# A minibinder on the sheet face of ribosomal protein uS11

The surface this binder covers on small ribosomal subunit protein uS11 is a face of β-strands, bordered by loops and helical segments. Aromatic, aliphatic and small polar side chains lie across the strands, with charged groups toward either end. The binder is a helical protein of 87 residues, and in the starting design it lays its third helix along this face.

Target sequence: MAKKPSKKKVKRQVASGRAYIHASYNNTIVTITDPDGNPITWSSGGVIGYKGSRKGTPYAAQLAALDAAKKAMAYGMQSVDVIVRGTGAGREQAIRALQASGLQVKSIVDDTPVPHNGCRPKKKFRKAS

Starting binder: SPSMEELERMRDGLIRRVKKKIKRIIASGPDDAIRLLKEFMAALAEEYAAAEGTEKEKLALIVALLQDLEEFLESLDWIIADKRRQQ

The two are predicted to dock like this:
Amino acid sequence: MAKKPSKKKVKRQVASGRAYIHASYNNTIVTITDPDGNPITWSSGGVIGYKGSRKGTPYAAQLAALDAAKKAMAYGMQSVDVIVRGTGAGREQAIRALQASGLQVKSIVDDTPVPHNGCRPKKKFRKAS
Amino acid sequence: SPSMEELERMRDGLIRRVKKKIKRIIASGPDDAIRLLKEFMAALAEEYAAAEGTEKEKLALIVALLQDLEEFLESLDWIIADKRRQQ
Repeated sequence: MAKKPSKKKVKRQVASGRAYIHASYNNTIVTITDPDGNPITWSSGGVIGYKGSRKGTPYAAQLAALDAAKKAMAYGMQSVDVIVRGTGAGREQAIRALQASGLQVKSIVDDTPVPHNGCRPKKKFRKAS
Repeated sequence: SPSMEELERMRDGLIRRVKKKIKRIIASGPDDAIRLLKEFMAALAEEYAAAEGTEKEKLALIVALLQDLEEFLESLDWIIADKRRQQ
């Protein structure tokens, strides 16, 4: 008779993953996922206790990122790839807070949508000057 | 102002009802959760308009936190799209 051990009481352990930062004008949401993109935890300006326009401030973003990182480290998280979207005031502070949180930030990628096309010729196509 | 953790510690009939409803909404999966959450917030906004005193303050706080939950759920569409682009 093959029995599994008693039901899992041990926290799930996830050593690496991704950190998604959405920094809008009104709020900063930080979501930590496993390598496959399944959310483990998240935080925001509202989760840490701010309301209204203060949710979009750099300080709220810092606290949200640190809160998300703290919760992720309880799952054993050690390193993340950071994907960021948006141009809100908390964007840079959230990134910095993740870097200072104890998590290793392996990469930072901006995935902010471009409204049309950000067409600028590359330097190598601009030989005449 | 109270955080999500402070609300979770409250042993209030309204808070318990909201927590139970949120569990059901999340369990419905990402495709339905946002729609159901918006419907629930609209219903709570009607309760807010009719409420007074402490109950009104509690409803306002609940709606404010659910707005952030909605934004989180919307970010999941972004995460799913990012995952598909990597395939």

Every structure and every change in binding described here is computed, not measured in the lab. Each candidate carries one or more substitutions in the binder and is compared with the running best from which it is made.

## 1. Positions 72, 78 and 79

Changing phenylalanine 72 to isoleucine, tryptophan 78 to aspartate and isoleucine 79 to phenylalanine is predicted to weaken binding. In the starting design, Phe72 rests on target Thr31 and Trp42, and Ile79 on target Tyr20, Thr31 and Gly37. Trp78 lies against target Tyr20, Ile21, His22, Ile83, Val84 and Arg85, and hydrogen-bonds to target Asp111.

The candidate cannot be placed reliably on the target. Trading a broad indole ring for a small carboxylate is a plausible cause, but the three effects cannot be separated. The starting design remains the running best.

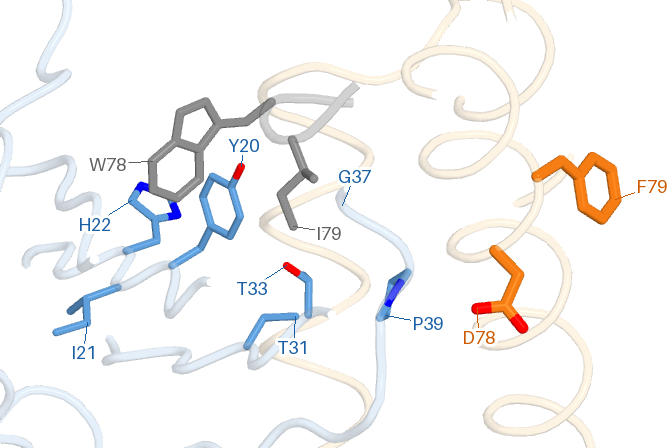
Tryptophan 78 to aspartate and isoleucine 79 to phenylalanine are laid onto the earlier pose near target Tyr20, His22 and Thr31, with old side chains gray, new ones orange and target residues blue. Here and below, any dashes link polar atoms that lie close in one sampled model; the text goes by what most predictions agree on, which may be fewer bonds.

## 2. Positions 3 and 71

With serine 3 to threonine and glutamate 71 to glycine, predicted affinity is higher. Ser3, in the binder's opening loop, has no stable contact, and Thr3 only grazes target Trp42. On the third helix, Glu71 hydrogen-bonds to target Asn27 and leans on Ile29, whereas glycine keeps just a light touch on Ile29. These contacts do not explain the gain. The candidate becomes the running best.

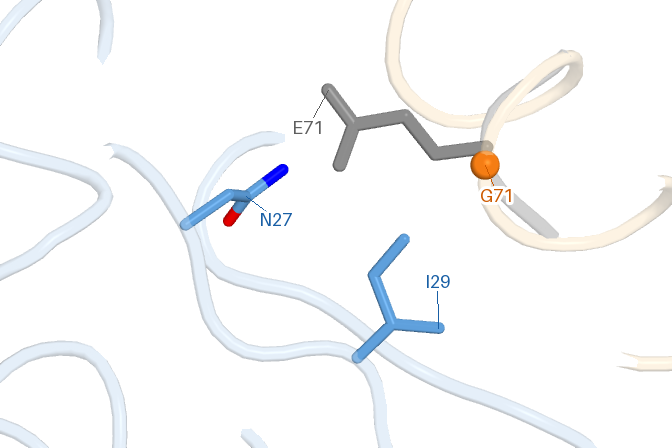
Glutamate 71 to glycine is shown beside target Asn27 and Ile29.

## 3. Position 64

Alanine 64 to serine is predicted to strengthen binding. The alanine, on the third helix, scarcely reaches target Lys55. Serine hydrogen-bonds to the backbone of target Tyr50, sits against Lys51 and bonds to Lys55 through both side chain and backbone. Binder Glu57 also gains a salt bridge with target Lys51. A small hydroxyl probably suits this polar edge because it forms bonds that a methyl group cannot. Ser64 is carried forward.

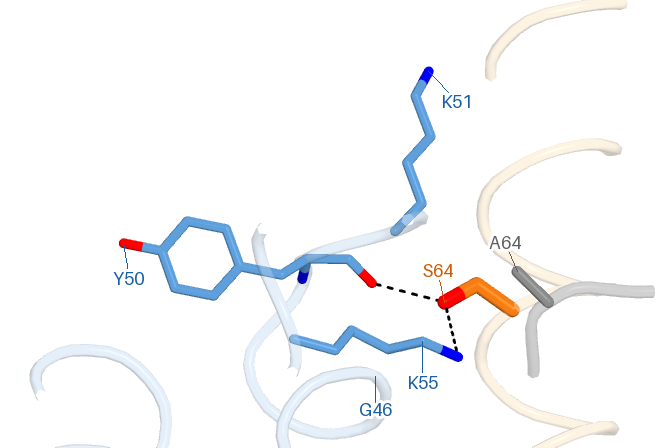
Alanine 64 to serine is shown with target Tyr50, Lys51 and Lys55.

## 4. Position 86

Glutamine 86 to asparagine leaves computed binding about the same. Gln86, near the binder's C-terminus, lies against target Arg18, and the shorter amide only brushes it. Close contact here seems to contribute little. The running best keeps glutamine.

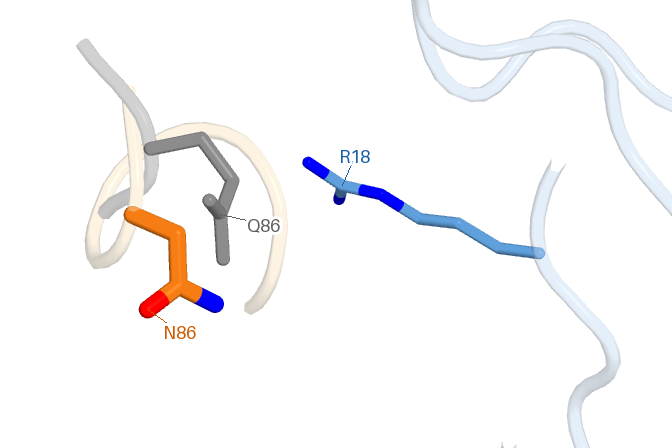
Glutamine 86 to asparagine is shown next to target Arg18.

## 5. Positions 57, 60 and 65

The combination of glutamate 57 to tyrosine, alanine 60 to isoleucine and leucine 65 to phenylalanine is computed to be unfavorable. All three lie on the third helix. Target Lys51 loses its salt bridge with Glu57 and its contact with Ala60, and neither replacement finds a lasting partner. Phe65 keeps the leucine's contact with target Val47 and adds Trp42.

Elsewhere, contacts around target Pro39 rearrange, and binder Gln67 loses a hydrogen bond to target Lys55. The extra nonpolar bulk may be a poor exchange for polar bonds to the lysines. None of the substitutions is kept.

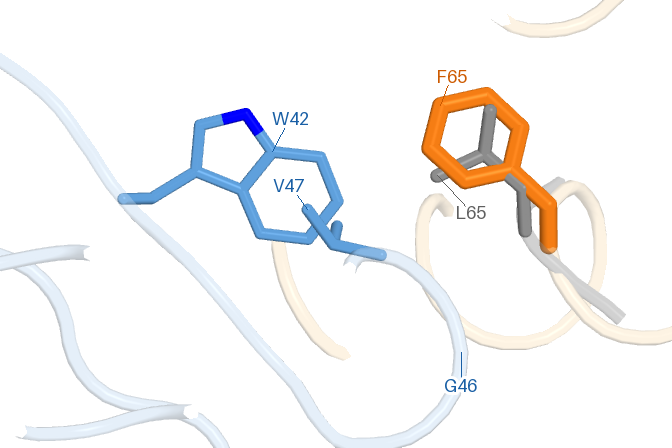
Leucine 65 to phenylalanine is shown with target Trp42, Gly46 and Val47.

## 6. Positions 64, 78 and 82

Computed binding goes down sharply with serine 64 to isoleucine, tryptophan 78 to glutamine and aspartate 82 to serine. The binder shifts, and Ile64 meets target Asn26 and Gly52 without the serine's hydrogen bonds. Gln78 still bonds to target Asp111 but, of the surface under the tryptophan, covers only Tyr20 and Arg85. Ser82 keeps a hydrogen bond to target Tyr20, while the salt bridge with target Arg18 becomes a hydrogen bond.

Each position gives something up, so the cost may be shared. The running best stands.

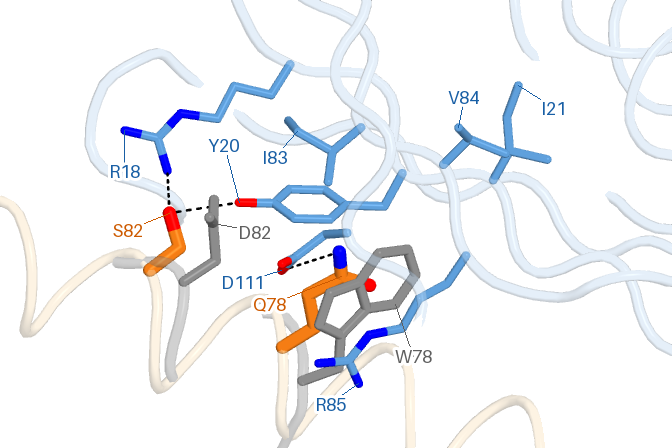
Tryptophan 78 to glutamine and aspartate 82 to serine are shown among target Arg18, Tyr20, Arg85 and Asp111.

## 7. Position 72

Phenylalanine 72 to alanine is computed to be roughly neutral. The ring touches target Thr31, Pro39 and Trp42, while alanine reaches only Trp42. The binder moves, bringing Leu36 and Phe40 of its second helix against target Trp42 and giving up bonds to target Tyr50 and Lys51. The new packing may compensate for the missing ring. Phe72 stays in the running best.

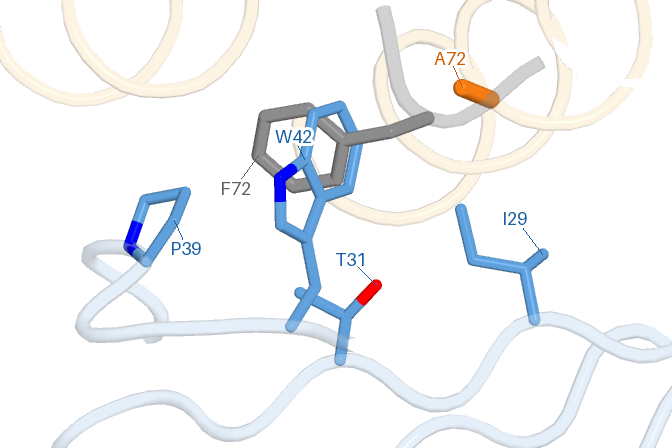
Phenylalanine 72 to alanine is shown with target Ile29, Thr31, Pro39 and Trp42.

## 8. Positions 60, 72 and 79

Predicted affinity is far lower with alanine 60 to leucine, phenylalanine 72 to glutamate and isoleucine 79 to asparagine. In the running best, Ala60 touches target Lys51, while Phe72 and Ile79 cover the strands from target Trp42 to Tyr20. No dependable pose emerges for the candidate. Since alanine is tolerated at 72, loss of that ring alone is an unlikely explanation; the cost of burying a charge and an amide is more plausible. The candidate is set aside.

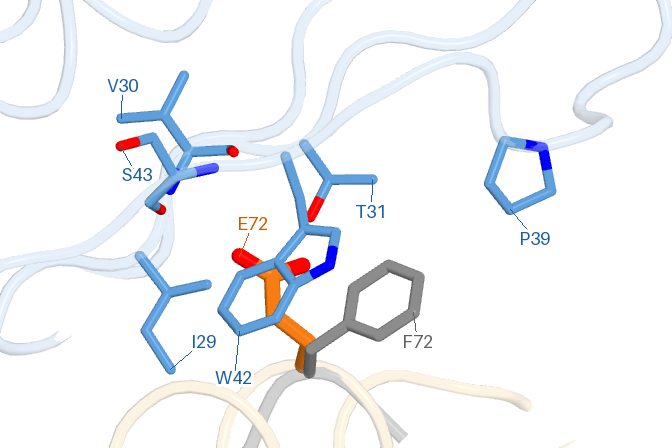
Phenylalanine 72 to glutamate is laid onto the earlier pose near target Ile29, Thr31, Pro39 and Trp42.

## 9. Positions 4 and 68

Methionine 4 to serine, together with aspartate 68 to lysine, is predicted to impair binding. Met4, on the first helix, has only a faint contact with target Val47, which serine loses. Asp68 forms a salt bridge with target Lys55 and hydrogen-bonds to target Asn27, Ser44 and the Gly46 backbone. Lys68 merely lies against Lys55, and the binder shifts. Reversing the charge beside that lysine is the likelier cause, though it is not tested alone. The running best is unchanged.

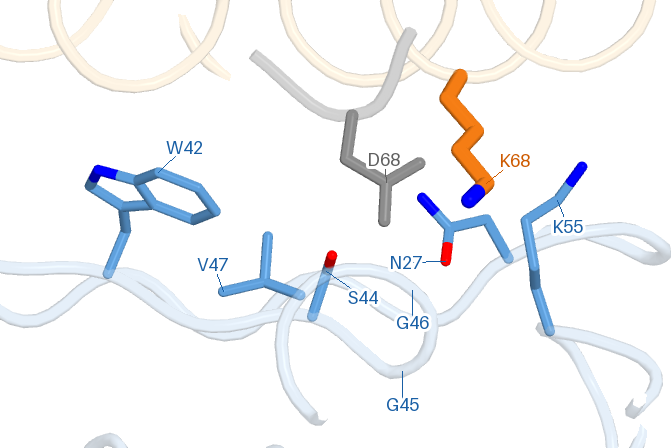
Aspartate 68 to lysine is shown with target Asn27, Ser44, Gly46 and Lys55.

## 10. Position 5

Glutamate 5 to glycine makes little difference to predicted affinity. Neither residue holds a contact with the target from this site on the first helix, which fits the neutral result. Glu5 is retained.

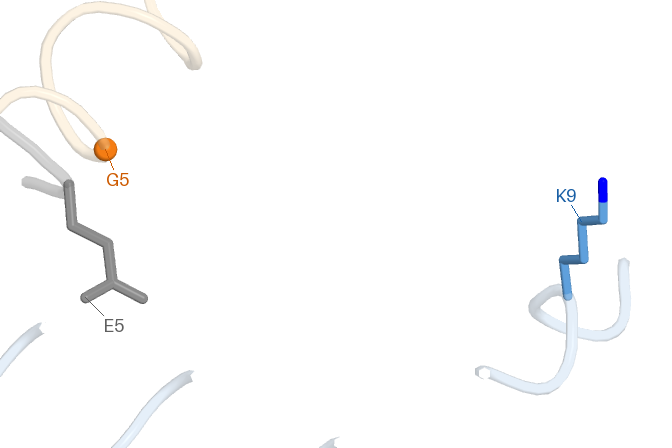
Glutamate 5 to glycine is shown with target Lys9.

## 11. Position 64

With serine 64 to aspartate, computed binding holds about level. Aspartate keeps the contact with target Lys51 and forms a salt bridge with Lys55, but lacks the bond to the Tyr50 backbone. Binder Glu57 and Gln67 also lose their bonds to the two target lysines. Gains and losses appear to cancel, and the running best keeps serine.

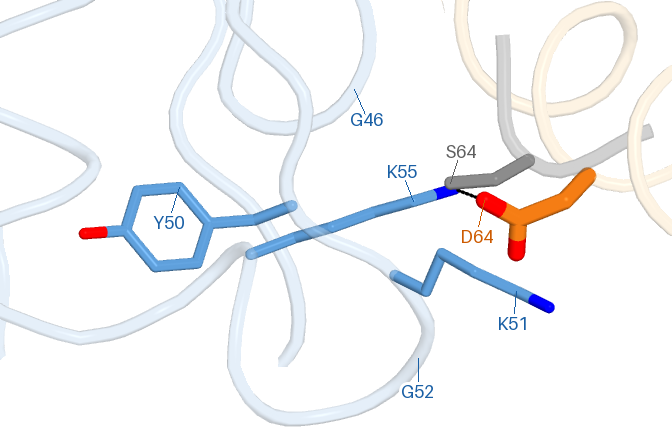
Serine 64 to aspartate is shown beside target Tyr50, Lys51 and Lys55.

## 12. Positions 3, 30 and 47

Threonine 3 to serine, proline 30 to aspartate and glutamate 47 to isoleucine are together predicted to improve binding greatly. Position 3 loses a faint contact with target Ile48. Pro30, in a loop, and Glu47, on the second helix, have no stable target partners, and their replacements make only glancing contact: Asp30 with target Pro39, and Ile47 with target Gly46 and Lys51.

The larger change is in the pose. Binder Asp32 now meets target Pro39, and binder Arg35 hydrogen-bonds to the backbone of target Pro39 and Ile40, while the bonds to target Tyr50 and Lys51 are lost. Closer engagement of the second helix may explain the gain, but no single substitution can be credited. This candidate becomes the running best.

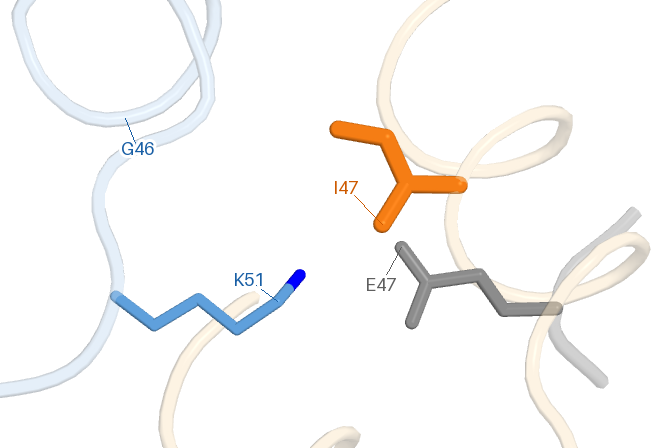
Glutamate 47 to isoleucine is shown near target Gly46 and Lys51, with the old binder laid onto the new pose.

## 13. Position 79

Isoleucine 79 to leucine is computed to be strongly unfavorable. Isoleucine sits on target Tyr20 and Thr31. Leucine keeps both and adds Thr33 and Pro39, and binder Arg85 gains a salt bridge with target Asp111, so the contacts do not account for the loss. Because the two side chains are isomers, the site may depend on isoleucine's β-branched shape. Ile79 stays.

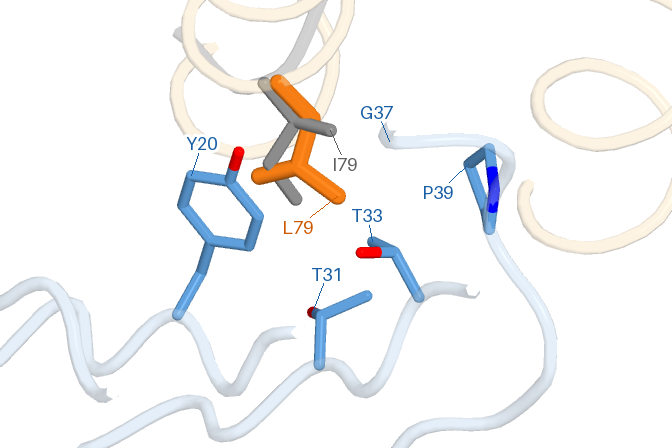
Isoleucine 79 to leucine is shown with target Tyr20, Thr31, Thr33 and Pro39.

## 14. Positions 9, 71 and 75

Predicted affinity is essentially unchanged by arginine 9 to glutamate, glycine 71 to glutamate and serine 75 to threonine. Position 9, on the first helix, has no lasting contact in either form. Gly71 skims target His22 and Ile29, whereas Glu71 rests on His22 and hydrogen-bonds to target Ser24. Ser75 lies against target His22, but Thr75 only grazes it and Thr31. Glutamate at 71 thus seems acceptable in this setting. The running best is retained.

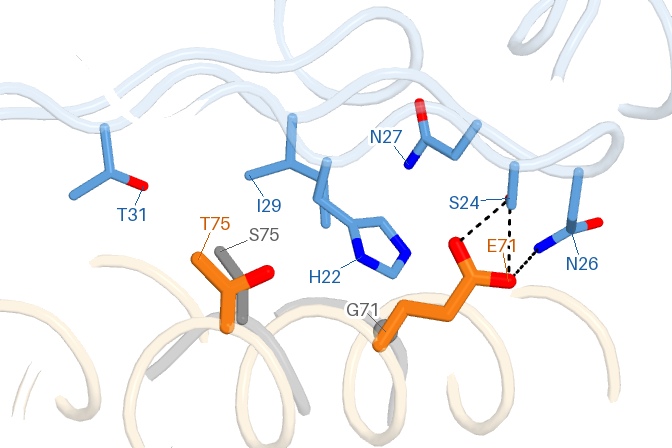
Glycine 71 to glutamate and serine 75 to threonine are shown near target His22, Ser24, Ile29 and Thr31.

## 15. Positions 75, 79 and 83

Serine 75 to aspartate, isoleucine 79 to leucine and lysine 83 to tyrosine are predicted to weaken binding severely. In the running best, Ser75 and Ile79 lie on the strands, while Lys83 touches target Asp36 and Gly37 and hydrogen-bonds to Asn38. The candidate's placement is too uncertain to give new contacts. Leu79 is costly by itself, so the result says little about the other two substitutions. None is adopted.

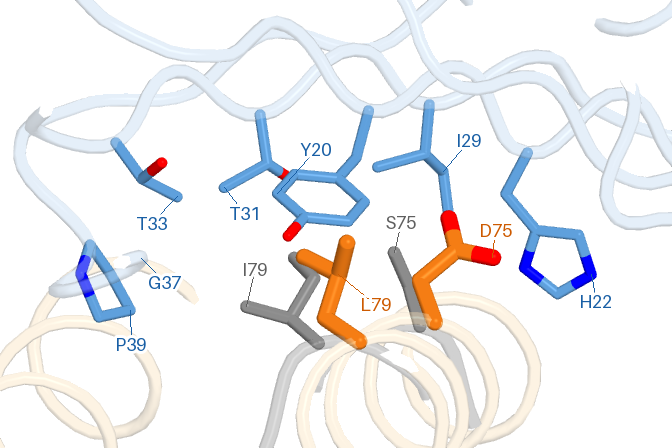
Isoleucine 79 to leucine and serine 75 to aspartate are laid onto the earlier pose near target Tyr20, His22 and Thr31.

## 16. Positions 30 and 79

With aspartate 30 to isoleucine and isoleucine 79 to glutamate, computed binding goes down steeply. Asp30 only brushes target Pro39, whereas Ile79 is seated on target Tyr20 and Thr31. The candidate has no trustworthy pose. Glutamate lacks isoleucine's shape and brings a charge to a packed site, which probably matters, although the loop substitution may contribute. The running best stands.

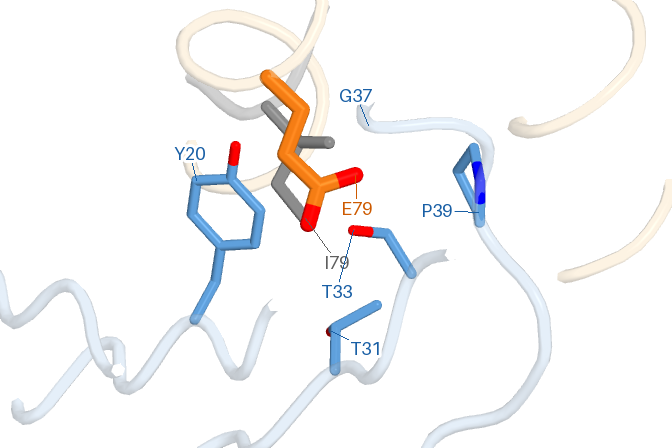
Isoleucine 79 to glutamate is laid onto the earlier pose near target Tyr20, Thr31 and Thr33.

## The overall best design

Candidate 12 is the best of the series, with predicted affinity far higher than the start. Its net substitutions are proline 30 to aspartate, glutamate 47 to isoleucine, alanine 64 to serine and glutamate 71 to glycine.

Final binder: SPSMEELERMRDGLIRRVKKKIKRIIASGDDDAIRLLKEFMAALAEIYAAAEGTEKEKLALIVSLLQDLEGFLESLDWIIADKRRQQ

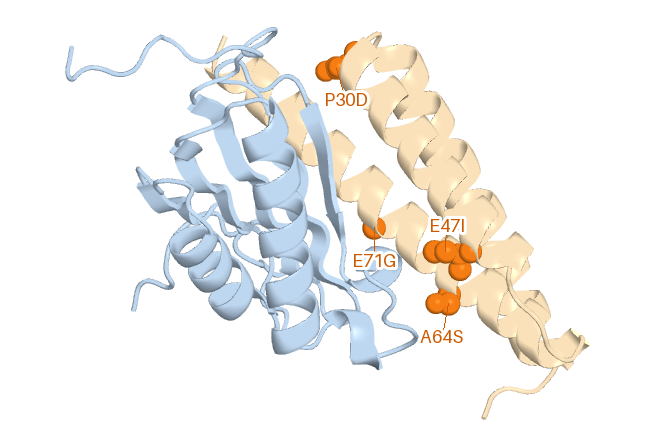
The whole final complex is shown with the target pale blue, the binder pale orange and the side chains that differ from the start as orange spheres.

## What this target wants from a binder

The predictions favor closely fitted nonpolar side chains on the strands. The clearest preference is for isoleucine at binder position 79, against target Tyr20 and Thr31. Beside it, binder Trp78 supplies broad packing and a hydrogen bond to target Asp111, and binder Asp82 pairs with target Arg18, though neither is varied alone.

Near target Lys55, the predictions favor a small polar or acidic residue at binder position 64 and aspartate at 68. They also favor a pose that engages the second helix, with binder Arg35 bonding to the target backbone and binder Leu36, Glu39, Phe40 and Ala43 joining Phe72 around target Trp42. Binder positions 5 and 86 tolerate the substitutions tried, and 72 accepts alanine in the earlier setting.

The main thing to avoid is replacing Ile79, even with leucine. Candidates that shrink Trp78, put lysine at 68, put a charge at 72 or add bulk at 57, 60 and 65 also have lower predicted affinity, although that evidence comes from combined substitutions.